# Side-chain swaps in a minibinder against a condensation domain-containing protein

The target is a condensation domain-containing protein from Eubacteriales.

Target sequence: MLKLWGKLIKHHKIIRDAVLDTALTDDSARTVRAALNDFALALDIARPIWLPKNEADLTRFIVTRFYPDQFMESVDFDWLEIEIIGDDRKKN

Starting binder: PSAEARREIARLAGELEEPEDARDFLAGFLQWAARNDPSSPTFMRDLRRDMRRYIRIVRRAYAQ

Structure prediction before any mutation:
């Protein structure tokens, strides 16, 4: 299981967030990509658009950001940040 | 969503070369349809506009 933290940032503050526990599939980037609809529902926002930079960021940094031009509709926040904060594989 | 909207979403998903991008597109625009009023006189125009914008964004990301 991966534990994912999605944060909506506006004016340098977290204005809304959600934590999701997700089943790890092939790798962490694909797991986060598969969770995007769930985050959009939990945060009540437009779905973010997955781009190659998001995969690259997660591979390097365990965190990725979606800026307003990466959403399927207009958004009223500065970015969505998804961070991996727990990984059951590393508990052992 | 209506049969027309579902058909158009499926048609434009076919413009994305990667199967994973097409799957994201389909899931996303079905959610978009749930978030937008189907009785709006601009529903289909807005849907097409946003779908074409999505495809443009994805294509530009691969062109870099």
């Amino acid at each position: 299981m991966l534990k994912l933290w999605g944060k909506l940032i506006k004016h340098h503050k977290i204005i809304r967030d959600a934590v999701l526990d997700t089943a790890l599939t092939d790798d962490s980037a694909r797991t986060v990509r598969a969770a995007l609809n769930d985050f959009a529902l939990a945060l009540d926002i437009a779905r973010p658009i997955w781009l190659p930079k998001n995969e690259a960021d997660l591979t390097r940094f365990i965190v990725t950001r979606f800026y307003p031009d990466q959403f399927m509709e207009s958004v009223d926040f500065d970015w969505l940040e998804i961070e991996i904060i727990g990984d059951d594989r590393k508990k052992n | 969503p209506s049969a027309e909207a579902r058909r158009e979403i499926a048609r434009l998903a076919g413009e994305l070369e990667e199967p994973e991008d097409a799957r994201d597109f389909l899931a996303g625009f079905l959610q978009w349809a749930a978030r937008n009023d189907p009785s709006s006189p601009t529903f289909m125009r807005d849907l097409r506009r946003d779908m074409r914008r999505y495809i443009r964004i994805v294509r530009r990301a691969y062109a870099q």

All structures here are computed, and every change in binding is a prediction rather than a measurement.

1. The binder containing R35→I/R53→Y is predicted to bind more loosely. On its second helix, R35 gives up salt bridges to the target's D44 and E73, which isoleucine cannot make. On the third, Y53 gains packing but keeps only one of two hydrogen bonds to the target's backbone. The lost charge pairs may matter most, but the starting design remains the current lead.

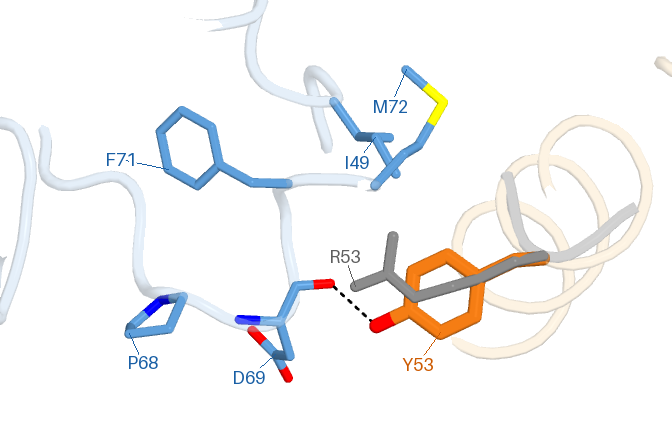
R53→Y near the target's I49, D69, F71 and M72, with the old side chain gray, the new one orange and target residues blue. In every panel, a dashed line is a polar contact in that particular model; a bond that most other predictions lack is treated as absent in the text.

2. In the model, Q31→S leaves the binder about as able to bind. Serine, on helix 2, loses glutamine's hydrogen bond to the target's N37, so that bond seems dispensable. The swap is not kept.

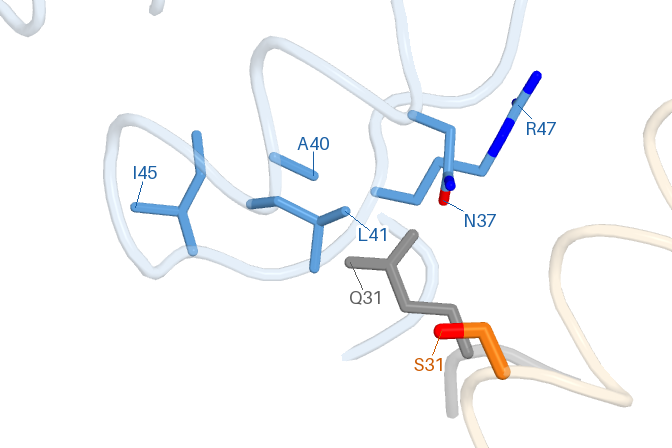
Q31→S near the target's N37, A40 and R47.

3. With Y54→E in helix 3, predicted binding is worse. Glutamate still lies against the target's I49 and M72, but a charge probably suits these greasy neighbors less than a ring does. We keep the current lead.

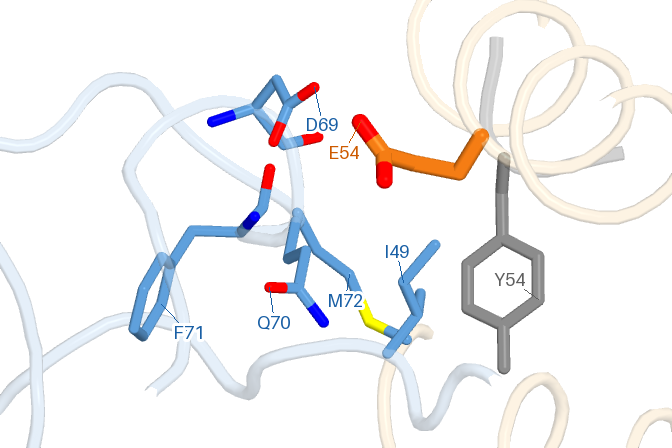
Y54→E near the target's I49, F71 and M72.

4. The E20→V mutant is expected to bind far more loosely. E20, on helix 2, forms salt bridges with the target's R30 and R33, whereas valine finds no lasting partner. This single swap suggests that the arginine pair is a key anchor, and we discard it.

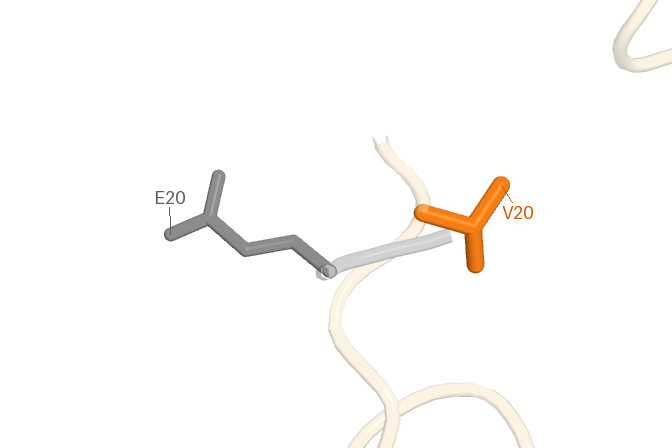
E20→V, with the old binder laid onto the new pose and no target residue near enough to draw.

5. D24→I/I57→L leaves the binder much less able to bind, by prediction. D24, on helix 2, normally pairs with the target's R33 and R47, while I57, on helix 3, rests on its L51. The mutant cannot be placed reliably on the target and is dropped. Losing the acid is the likelier cause, though the swaps are not separated.

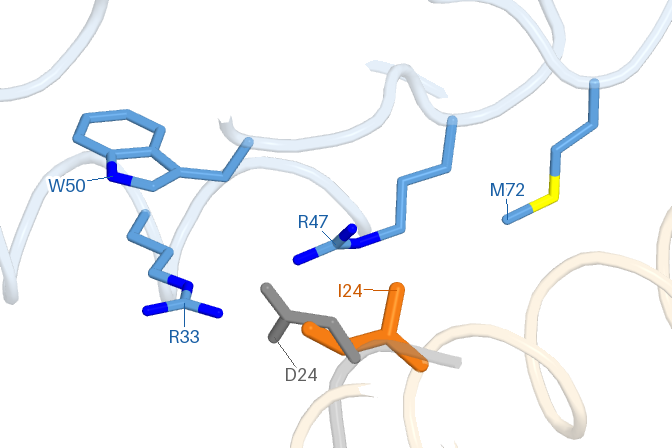
D24→I near the target's R33, R47 and W50.

6. With A27→G/Q31→W, modelled binding is far worse. Position 27 of helix 2 only grazes the target either way. Tryptophan trades the hydrogen bond to the target's N37 for packing on I45 and A46, while the binder's F29, W32 and R35 lose packing contacts. Its bulk may unsettle the helix, and neither swap is kept.

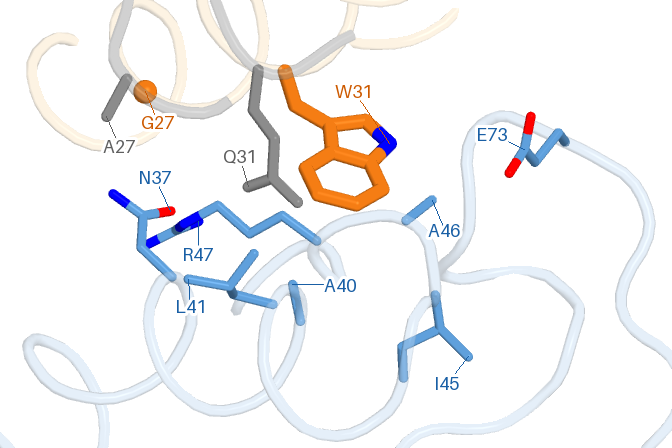
Q31→W and A27→G near the target's N37, I45, A46 and R47.

7. The sequence containing D24→E/A27→R is predicted to bind much more loosely. The longer acid keeps its salt bridge to the target's R33 but loses the one to R47. The new arginine leans on the target's N37, bringing positive charge near an already basic patch. Either could hurt, and the current lead stands.

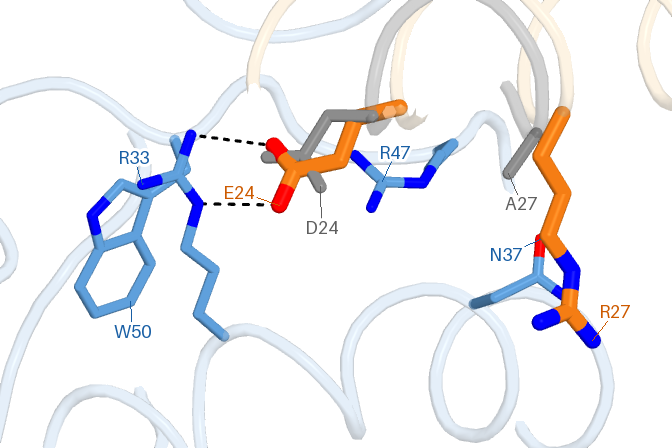
D24→E and A27→R near the target's R33, N37 and R47.

8. W32→K, on helix 2, is expected to leave binding about the same. Tryptophan rests against the target's E73; lysine forms a salt bridge with it, and both touches M72 and hydrogen-bonds to its backbone. The extra polar contacts bring no clear benefit, so W32 stays.

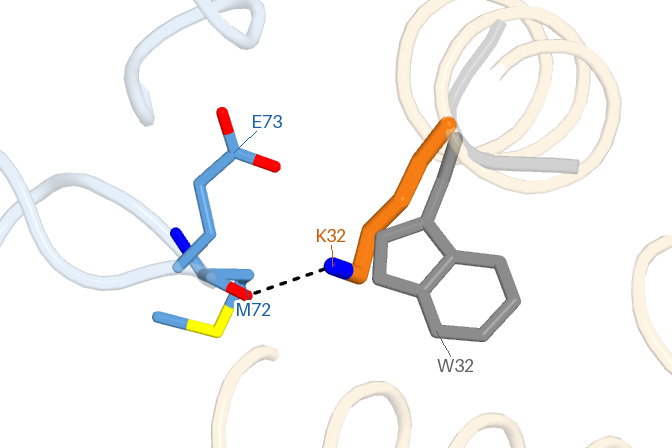
W32→K near the target's M72 and E73.

9. With D50→S/Y54→H in helix 3, predicted binding improves. Position 50 makes little contact before or after, and histidine keeps a ring against the target's I49 and M72. Meanwhile the binder's Q31 leaves the target's N37 to touch A46 and hydrogen-bond to the backbone of I45 and R47. That shift may explain the gain, though neither swap can claim it alone. This mutant becomes the current lead.

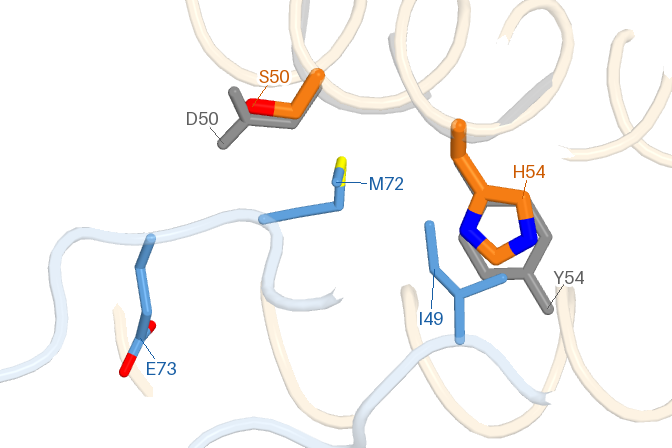
Y54→H and D50→S near the target's I49, M72 and E73.

10. The D24→E/R53→I mutant is modelled as binding far more loosely than the current lead. Glutamate again misses the target's R47, and isoleucine keeps contact with M72 but loses the hydrogen bond to F71's backbone. The binder's Q31 also loses its new contacts. Aspartate's shorter reach seems to suit position 24, although a second swap again clouds the comparison. We keep neither.

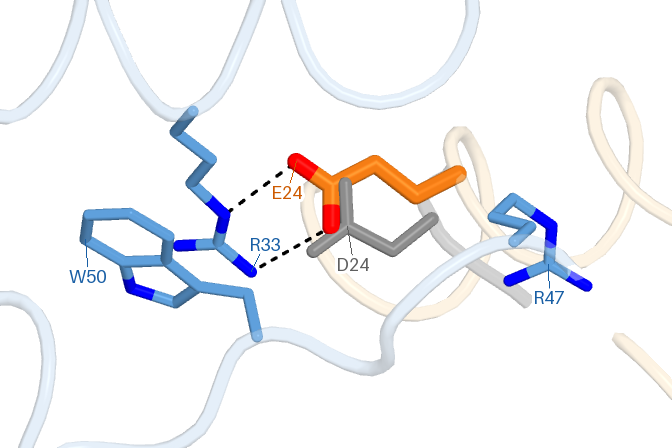
D24→E near the target's R33, R47 and W50.

11. Y62→R, late in helix 3, leaves the binder better able to bind in the prediction. Tyrosine's packing on the target's P52 disappears, and arginine sits near the target's R33, a like charge. These contacts do not explain the gain, but the swap joins the current lead.

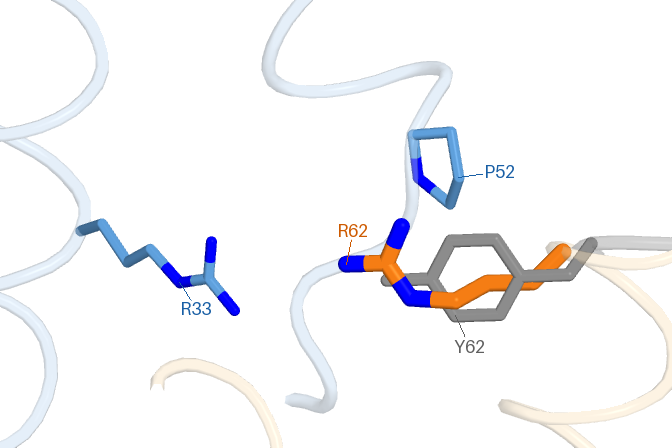
Y62→R near the target's R33 and P52.

12. With D24→T/R62→Q, computed binding is far worse, and no dependable docking arrangement emerges. Threonine cannot form salt bridges with the target's R33 and R47, and glutamine undoes the arginine we just gained. Both may contribute, and both are dropped.

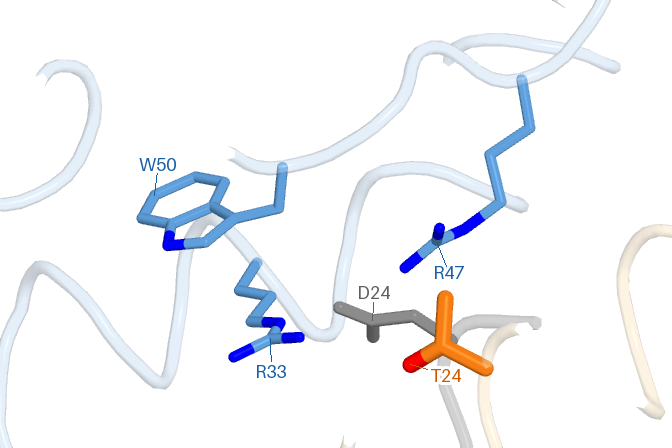
D24→T near the target's R33, R47 and W50.

13. The binder containing A61→I is predicted to bind much more loosely. Alanine, on helix 3, only brushes the target's L51 and P52, and isoleucine presses on both. But the binder's I57 loses L51, and its R53 loses M72. The larger side chain perhaps wedges the helix out of place, so alanine stays.

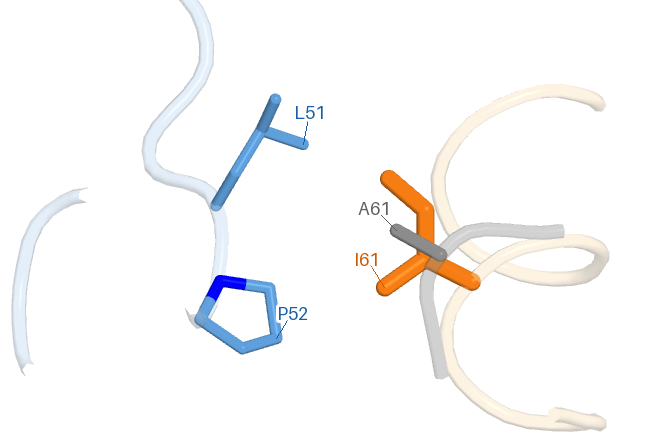
A61→I near the target's L51 and P52.

14. A27→G/S50→D is expected to strengthen binding. Glycine keeps the backbone hydrogen bond that alanine now makes to the target's N37, but gives up packing on R47. The restored aspartate lies against the target's M72 despite the like charge of E73, and the binder's Q31 gains a hydrogen bond to the target's A40 backbone. Helix 2 may sit closer, though we cannot divide the credit. Both swaps enter the current lead.

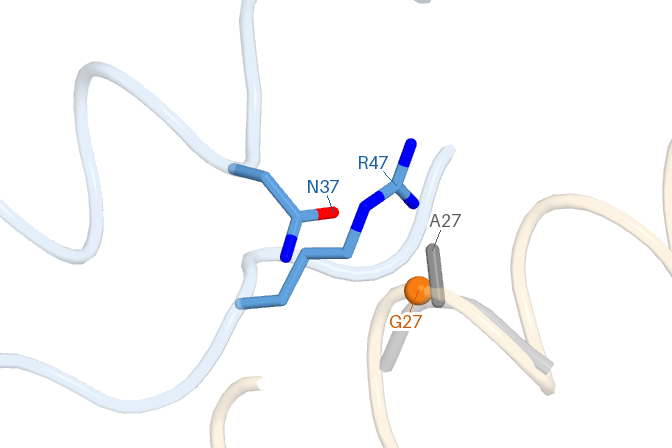
A27→G near the target's N37 and R47.

15. With E20→Y, predicted binding is far worse. Tyrosine lies against the target's R30 and R33 and keeps the backbone hydrogen bond to R33, but both salt bridges vanish. Taken with valine, this suggests that position 20 needs its charge, and E20 stays.

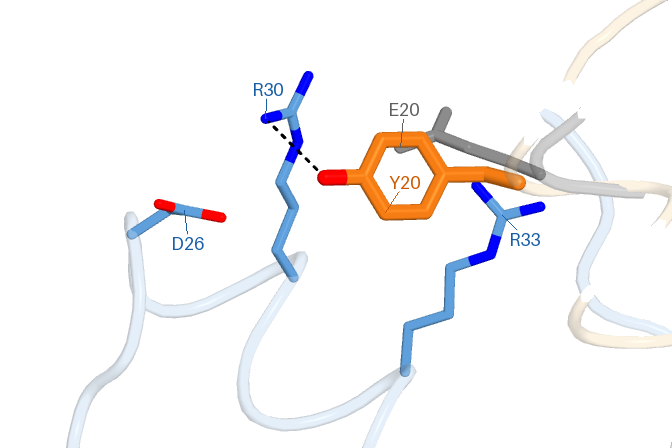
E20→Y near the target's D26, R30 and R33.

16. The G27→Q/R35→W mutant is modelled as binding much more loosely. Glutamine adds a hydrogen bond to the target's N37 and packs against R47. Tryptophan, however, scarcely reaches the target's D44, and the salt bridges to D44 and E73 are gone. As in the first mutant, losing R35 is a plausible cause, and we keep the current lead.

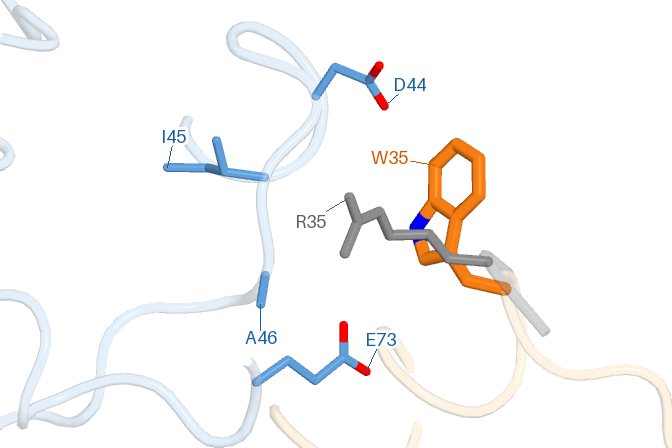
R35→W near the target's D44, I45 and E73.

The best design is therefore mutant 14, which carries A27→G/Y54→H/Y62→R relative to the start. It is predicted to bind far better, with a confidently modelled interface.

Final binder: PSAEARREIARLAGELEEPEDARDFLGGFLQWAARNDPSSPTFMRDLRRDMRRHIRIVRRARAQ

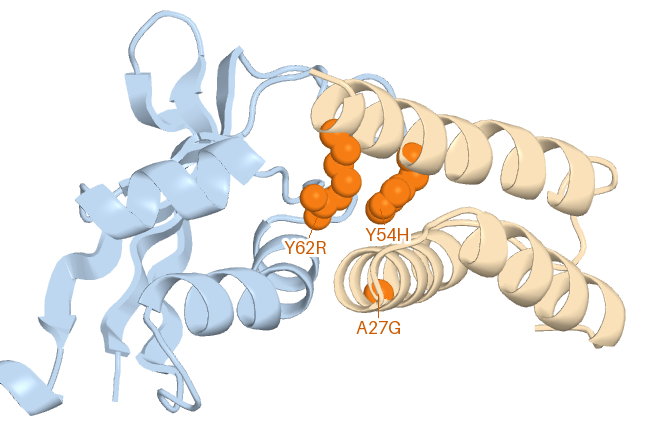
The final complex, with the target pale blue, the binder pale orange and side chains that differ from the start as orange spheres.

So what does this target want? The predictions favor acids on helix 2 facing its R30, R33 and R47: glutamate at binder position 20 and aspartate at 24, supported by D21. Farther along, they favor arginine at 35 for the target's D44 and E73, although the evidence at 24 and 35 comes only from paired swaps. Between these charged anchors, the best design has glycine at 27 and a Q31 that hydrogen-bonds to the target's backbone. Position 32 tolerates tryptophan or lysine.

On helix 3, the predictions favor a ring at 54 against the target's I49 and M72, with R53 reaching the backbone of F71, and I57 and a small A61 over L51. Arginine is favored at 62, for reasons the contacts leave open. What they disfavor is removing the anchoring charges, placing an acid at 54, or adding bulk at 61 and possibly at 27 and 31, even when that bulk makes new contacts.